# Notebook: a nanobody against an ArsR/SmtB family regulator

The target is a metalloregulator transcription factor of the ArsR/SmtB family, from Pseudomonadota.

Target sequence: MDKLDTINTLDALAQESRLDIFRLLVEKGPEGLMMGAIGERLGLPHATLSFHLDKLRQSGLIKYEKQGRAAIYRANYDALVGAIRYLSENCCKESHMSCRIEIKDKNCC

Starting nanobody: EVQLLESGGGLVQPGGSLRLSCAASGRTIEDFDMAWFRQAPGKERELVSEIDIFGLIFYADSVKGRFTISRDNSKNTLYLQMNSLKPEDTAVYYCNAADDYIPDQPEYWGQGTLVTVSS

Modelled complex:
Amino acid sequence: MDKLDTINTLDALAQESRLDIFRLLVEKGPEGLMMGAIGERLGLPHATLSFHLDKLRQSGLIKYEKQGRAAIYRANYDALVGAIRYLSENCCKESHMSCRIEIKDKNCC
Amino acid sequence: EVQLLESGGGLVQPGGSLRLSCAASGRTIEDFDMAWFRQAPGKERELVSEIDIFGLIFYADSVKGRFTISRDNSKNTLYLQMNSLKPEDTAVYYCNAADDYIPDQPEYWGQGTLVTVSS
């Protein structure tokens, strides 16, 4: 993940509803949720929810897959991990120290 | 609820073109995943094309490159431009709206418009 991709990822999370949506999908895990279930859980109206889902989708932080006519939304954990790794890489390099921020399991649910 | 009314079907020669319209009333089509389905005699109804609430478009392989789905939100109308028509495209064409916000995801259907491609 490069600098511009990291900026776009962070920008997508810098809004209360989008942060809540992303965290809900992270907690749900690989099963995902339909849009109506997200709206019910978060109390978000349709137009607000669809606007924010589109912003998260464009950033790569969420994906959806169609099962028939239903869209199942999931967090893209690899996009989050990529942004965190960019922010923390080379930690303390110029202080002659080595520190690491680790995210242990790429496929954890 | 939304009501859907198709028009623009007819008889056309192979290689010809038709433009189908689906006028919606009751609710704005912006709130739905909008689609065209078709059903040929003796066959199951099949998805032809879809435009979702984000504007992402799907085409069935059999129509890709020949058909174009679009919508005009100011007229609350869905379109299907059908070019290079083949006899295999003969079917009743249905407009469909799926409300992805409602948990049971209700679908609404028009009554259909007949397209016949024949010499």

Structures and binding effects alike are model predictions here, and experiments could show something different.

## Round 1: E50F and L56H

Both edits fall in the binder's CDR2, with residues counted straight along each chain. E50 forms salt bridges with the target's K66 and R69, and L56 packs against R57 and Y64. E50F puts an aromatic ring in place of the acid; L56H swaps a greasy side chain for a more polar one.

Together they are expected to hurt badly. The model no longer places the binder with any confidence, so no new contacts can be read. A likely reason is that phenylalanine has no charge to offer K66 and R69, though the pair cannot be separated. The starting design stays the running best.

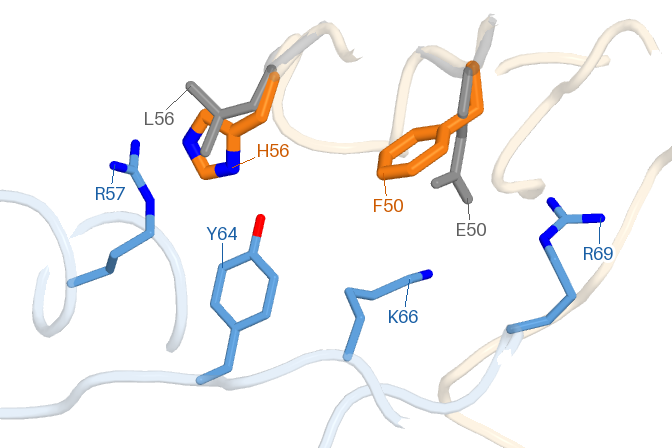
E50F and L56H laid onto the earlier design's pose, with old side chains gray, new ones orange, and the target's R57, Y64, K66 and R69 blue. Dashes in these pictures mark polar contacts in a single prediction; some don't hold up in repeat predictions, and the text doesn't count them.

## Round 2: D100Q and P103L

Attention moves to CDR3. D100 makes only slight contact with the target's M35, G36, A71 and Y73, and P103 just grazes M34 and G36. D100Q trades a charged side chain for a neutral amide, while P103L brings in a larger, more flexible greasy one.

This pair is expected to help. In the model, the Q100 side chain hydrogen-bonds to the backbone of R69 and A71, and its own backbone pairs with that of G36. L103 packs against G36 and A37. The gain probably reflects this fuller contact, shared between the two edits in unknown proportion. Both are carried forward.

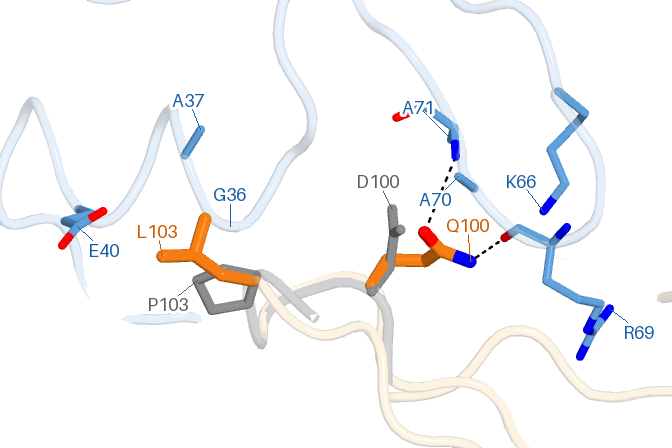
Close-up of D100Q and P103L beside the target's G36, A37, E40, K66, R69, A70 and A71.

## Round 3: A98L and Q105P

These are also CDR3 edits. A98 rests on the target's R69, and Q105 packs against M34 and A70. A98L enlarges a small greasy side chain; Q105P replaces a polar one with a compact ring.

The pair is expected to help, and both edits join the running best. L98 still packs on R69, while P105 keeps M34 but gives up A70. Nearby, the Q100 side chain now hydrogen-bonds to Y73 and packs on it, losing its bond to the backbone of R69. Leucine's larger greasy surface against the long R69 side chain may contribute, but the edits were not tried apart.

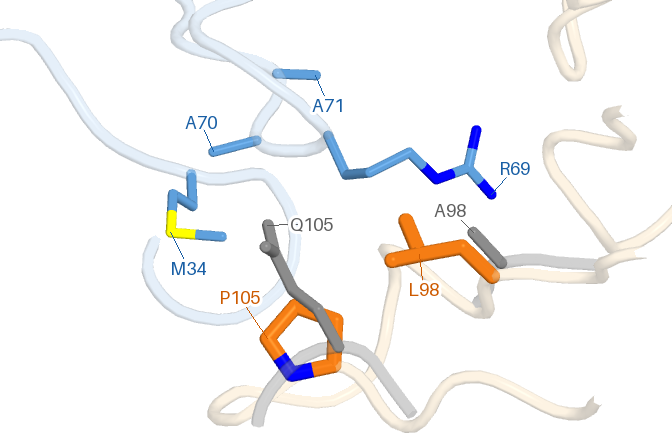
Close-up of A98L and Q105P, with the target's M34, R69, A70 and A71.

## Round 4: E30S and G55A

E30S, in CDR1, removes a negative charge, and G55A, in CDR2, adds a single methyl group. Neither E30 nor G55 has a steady contact with the target.

The expected effect is close to nil, so neither edit is kept. S30 and A55 have no steady contact either, which fits the flat result.

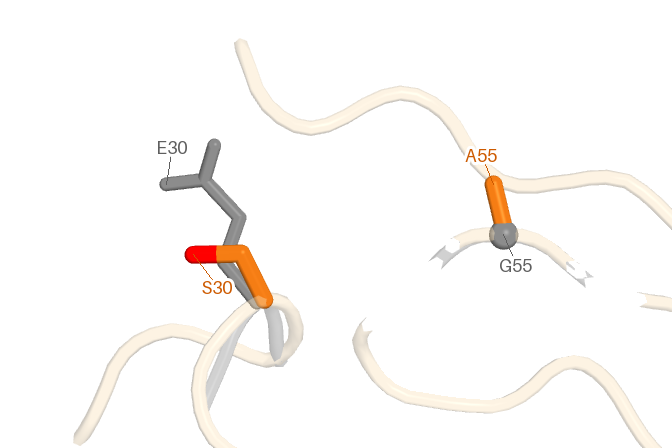
Close-up of E30S and G55A; no target residue is near enough to be drawn.

## Round 5: F54L and N96K

In CDR2, F54 lies against the target's D54, R57, Y64 and Y73. In CDR3, N96 hydrogen-bonds to R69. F54L gives up an aromatic ring for a smaller greasy side chain, and N96K turns a neutral side chain into a positive one.

The combination is expected to hurt badly, and the running best stands. With no reliable placement from the model, the new contacts are unknown. One plausible problem is K96, whose positive charge would sit near that of R69; the loss of the ring at 54 could matter as much, and nothing here tells them apart.

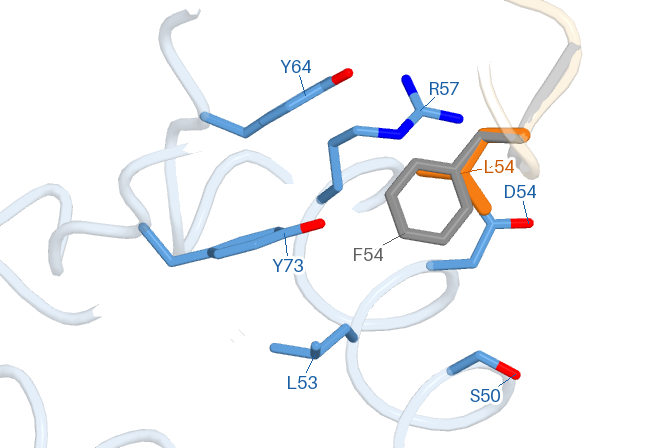
F54L laid onto the earlier design's pose, with the target's S50, L53, D54, R57, Y64 and Y73.

## Round 6: P106I

P106, near the end of CDR3, has no steady contact with the target. P106I replaces its ring with a branched greasy side chain.

Made alone, this edit is expected to hurt, and it is dropped. I106 does not reach the target either. The differences appear at Q100, whose side chain gains hydrogen bonds to the backbone of R69 and A71 and packing on A70, but loses its packing on M35 and all its contact with Y73. That mixture of gains and losses does not explain the drop.

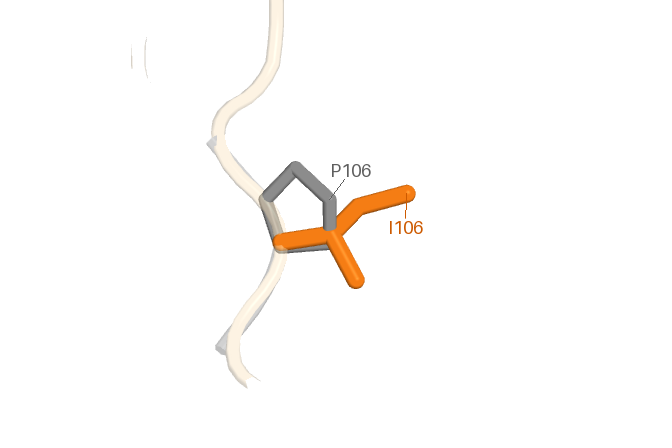
Close-up of P106I; no target residue is near enough to be drawn.

## Round 7: I102P

I102 sits in CDR3 and only brushes the target's G36. I102P puts a compact ring where a branched greasy side chain was.

This single edit is expected to help, and it is carried forward. P102 touches G36 as lightly as I102 did, and Q100 loses its packing on Y73. The contacts offer no reason for the gain, but the credit belongs to I102P, since nothing else changed.

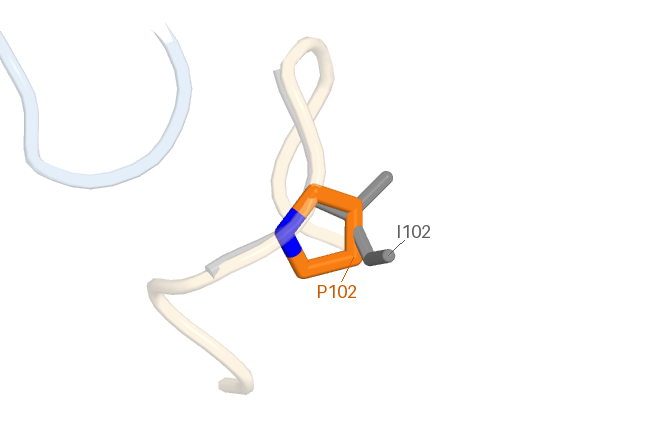
Close-up of I102P; no target residue is near enough to be drawn.

## Round 8: G55A and P106I

Two edits seen before return on the updated design, which now carries P102. G55 and P106 still have no steady contact with the target.

Little change is expected, and the running best is kept. A55 and I106 remain clear of the target. Elsewhere the Q100 side chain swaps its hydrogen bond to Y73 for one to the backbone of A71, and L103 no longer packs on G36. These shifts seem to roughly cancel.

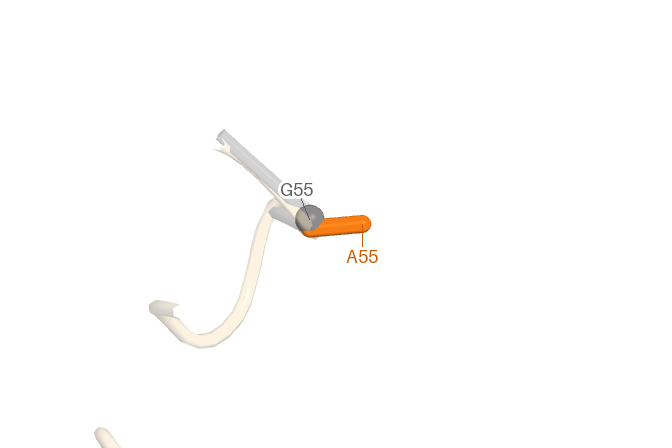
Close-up of G55A; no target residue is near enough to be drawn.

## Round 9: P106I

Now P106I is made alone on the design with P102. As before, P106 has no steady contact to lose.

The edit is expected to make almost no difference, and it is not kept. I106 stays off the target. Q100 gains packing on A70 and A71 and a side-chain bond to the backbone of A71, while its bond to Y73, the D33 backbone bond to R69 and L103's packing on G36 disappear. The same edit looked harmful when residue 102 was isoleucine, so its effect appears to depend on the surrounding loop.

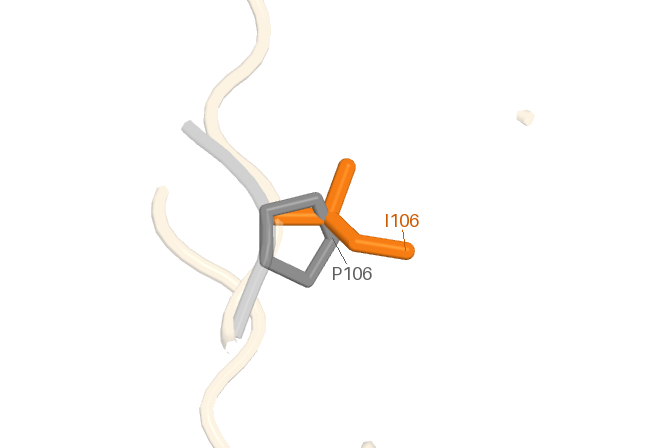
Close-up of P106I on the updated design; no target residue is near enough to be drawn.

## Round 10: I57T and D104E

I57T makes a CDR2 side chain more polar, and D104E lengthens an acid in CDR3 without changing its charge. Neither I57 nor D104 has a steady contact with the target.

The prediction barely moves, and the running best is unchanged. T57 and E104 also stay clear of the target. The one shift is at Q100, whose side chain again trades Y73 for the backbone of A71.

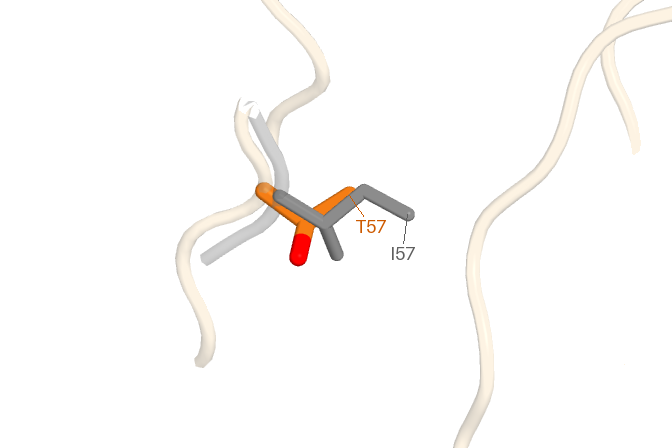
Close-up of I57T; no target residue is near enough to be drawn.

## Round 11: T28P

T28, in CDR1, has no steady contact with the target. T28P replaces its small polar side chain with a ring.

No real change is expected, and the edit is left out. P28 makes no steady contact either, and the rest of the interface holds, so this position seems tolerant of the swap.

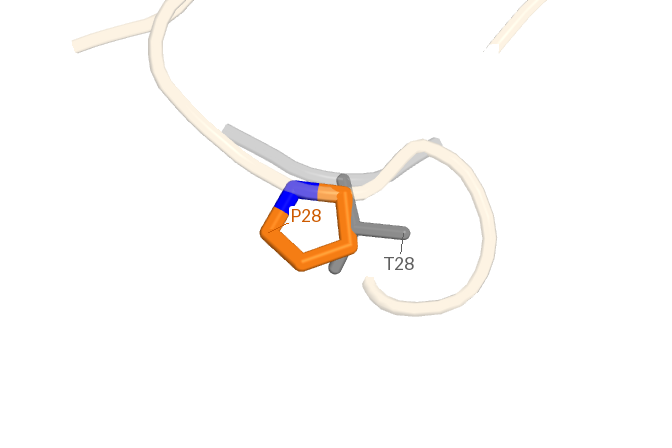
Close-up of T28P; no target residue is near enough to be drawn.

## Round 12: F54W, Y101N and P105F

Three edits arrive together. F54 packs against the target's L53, D54, R57, Y64 and Y73. Y101, in CDR3, packs on P45, H46 and L49, and its side chain hydrogen-bonds to the backbone of L44. P105 rests on M34. F54W enlarges one aromatic, Y101N removes another, and P105F adds a third.

As a set they are expected to hurt, and none is kept. W54 holds most of the old packing and gains a hydrogen bond to Y73, and F105 reaches both M34 and A70. N101, however, touches only M35 and H46. D52 gains a salt bridge with K66, but D31 loses H46, I53 loses M35, and the D33 backbone loses R69. The small, polar asparagine probably cannot replace tyrosine's broad contact, though the set does not prove it is to blame.

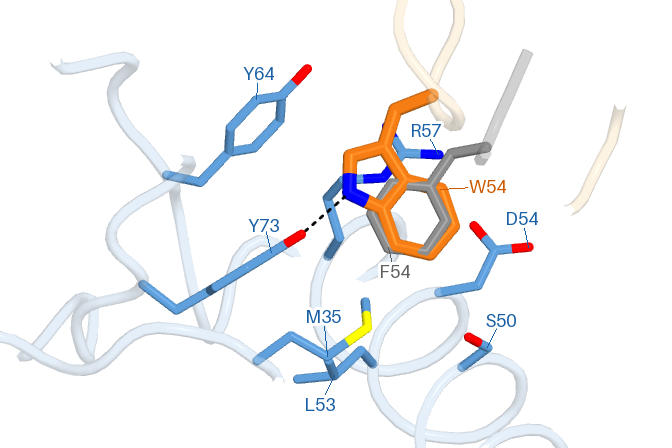
Close-up of F54W, with the target's M35, S50, L53, D54, R57, Y64 and Y73.

## Round 13: D52V, L56I and L98I

D52 hydrogen-bonds to the target's Y64, L56 packs on R57 and Y64, and L98 packs on R69. D52V removes an acid, while L56I and L98I reshape greasy side chains without changing their size much.

The trio is expected to hurt badly, and the running best stays. V52 packs on Y64 but can no longer hydrogen-bond through its side chain. I56 keeps R57 and loses Y64; I98 still packs on R69. Losing the polar, charged group at 52 is a reasonable suspect, but the three edits cannot be untangled.

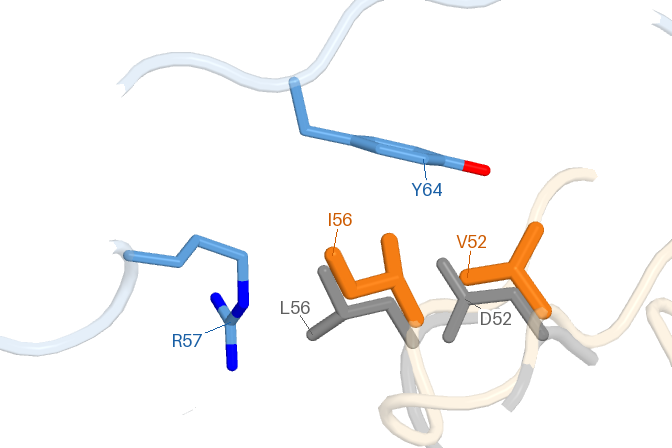
Close-up of D52V and L56I, with the target's R57 and Y64.

## Round 14: D31E and F58Y

D31, in CDR1, packs on the target's H46, and D31E lengthens it by one carbon. F58, in CDR2, has no steady contact, and F58Y adds a hydroxyl group to its ring.

The outlook is essentially level, so neither edit is adopted. E31 still packs on H46, and Y58 remains out of contact. Keeping the acid at 31 probably explains why so little moves there.

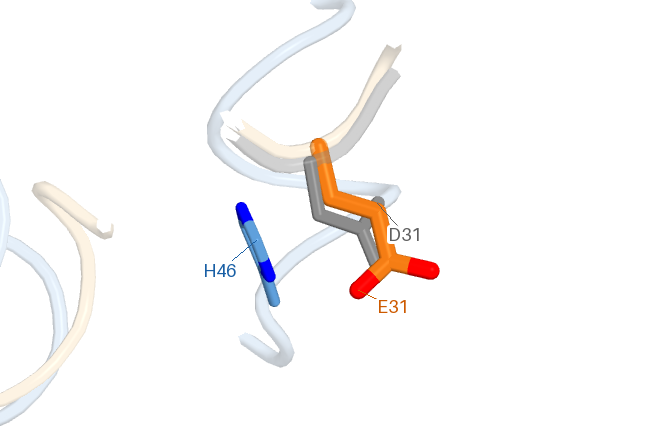
Close-up of D31E beside the target's H46.

## Round 15: E30S, F54W and P106I

All three edits have appeared before, in other company. E30 and P106 have no steady contact with the target, while F54 packs on L53, D54, R57, Y64 and Y73.

Together they are expected to help, and all three are carried forward. W54 keeps every one of those contacts, adds packing on S50 and hydrogen-bonds to Y73. D52 now packs on Y64 and forms a salt bridge with K66. Some packing is lost: I53 and Q100 from M35, and L56 from R57. Tryptophan's larger aromatic surface is the likeliest source of the gain, since S30 and I106 stay off the target, but no round tests F54W alone.

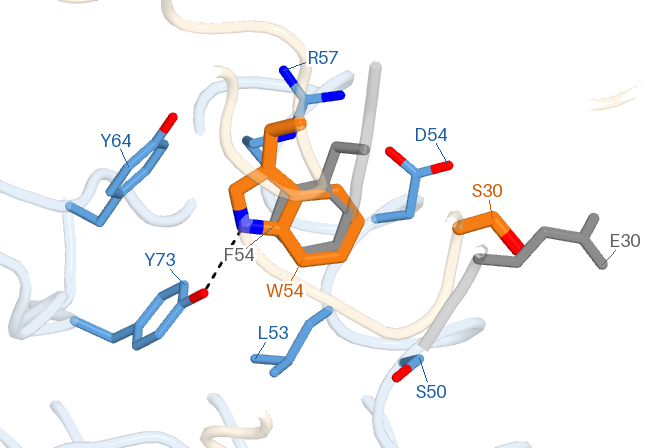
Close-up of E30S and F54W, with the target's S50, L53, D54, R57, Y64 and Y73.

## Round 16: I53P

I53, next to W54 in CDR2, has only light contact with the target's M35 and Y73. I53P is the sole edit.

It is expected to hurt badly, and it is rejected. The model gives no dependable placement, so its new contacts are unknown. The light touch of I53 seems too little to account for so large a loss; proline's stiff backbone may disturb the loop, but the contacts cannot confirm that.

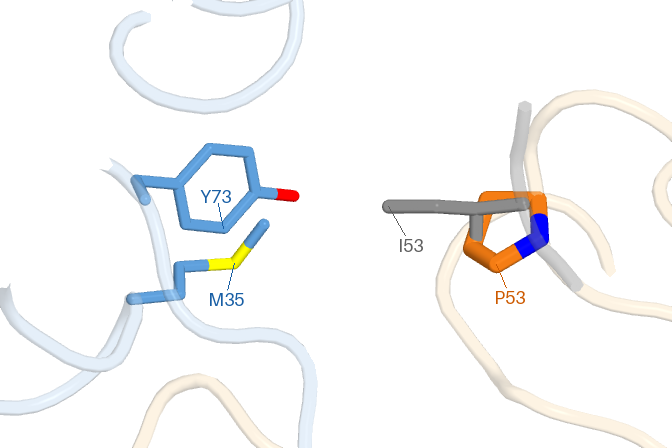
Close-up of I53P, with the target's M35 and Y73.

## Round 17: E50R and L56F

E50 still holds its salt bridges with the target's K66 and R69, and L56 packs on Y64. E50R reverses the charge, and L56F exchanges a greasy chain for an aromatic ring.

The pair is expected to hurt badly, and the running best is unchanged. R50 has no steady contact, and F56 only skims Y64. R69 also loses the D33 backbone bond, the N96 bond and the packing of F37. Arginine's positive charge probably repels K66 and R69, although L56F may share the blame.

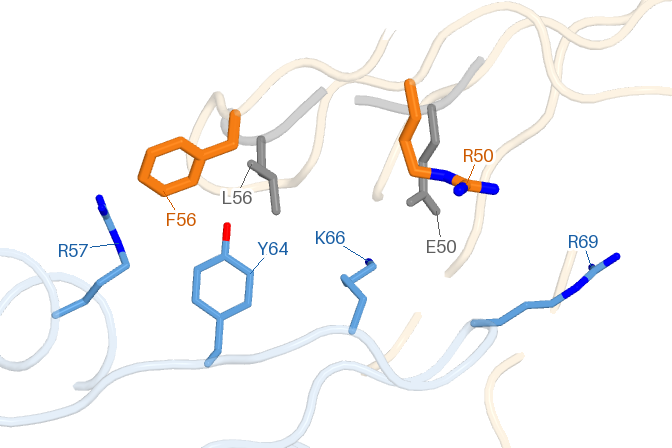
Close-up of E50R and L56F, with the target's R57, Y64, K66 and R69.

## The design after all rounds

The best design is the one from round 15. It carries E30S, F54W, A98L, D100Q, I102P, P103L, Q105P and P106I, and is expected to bind far better than the starting nanobody.

Final nanobody: EVQLLESGGGLVQPGGSLRLSCAASGRTISDFDMAWFRQAPGKERELVSEIDIWGLIFYADSVKGRFTISRDNSKNTLYLQMNSLKPEDTAVYYCNALDQYPLDPIEYWGQGTLVTVSS

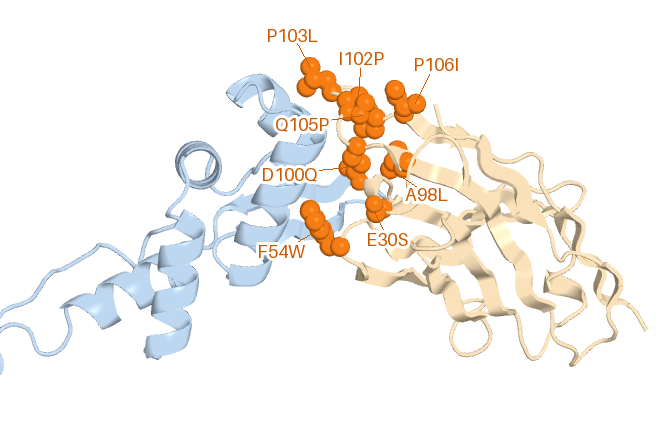
The whole final complex, target pale blue and binder pale orange, with the side chains that differ from the start as orange spheres.

## What this target wants from a binder

The predictions favor acids facing the target's basic patch, K66 and R69. D33, E50 and E107 supply them throughout, and D52 joins in the final model. Both replacements of E50 look very damaging, though each came with a change at L56. D33 and E107 were never varied, so their importance is inferred from contacts alone. N96 also bonds to R69, and adding a positive charge there is best avoided, with the caution that N96K was tried only alongside F54L.

Position 54 appears to want a large aromatic against L53, D54, R57, Y64 and Y73. Tryptophan features in a favorable set and an unfavorable one, so its benefit is likely rather than isolated. Y101 seems worth keeping for its reach across P45, H46 and L49, and leucine suits position 98 beside R69. At 100, a neutral side chain that can hydrogen-bond to the target's backbone fits the favorable models, helped perhaps by leucine at 103.

Two lessons come from single edits: proline is favored at 102 and strongly disfavored at 53, so it has to be judged site by site. Positions away from the target, such as 28, 30, 55, 57, 58 and 104, look tolerant of the edits tried. P106I warns against assuming that always holds, because its predicted effect changes with the rest of the loop.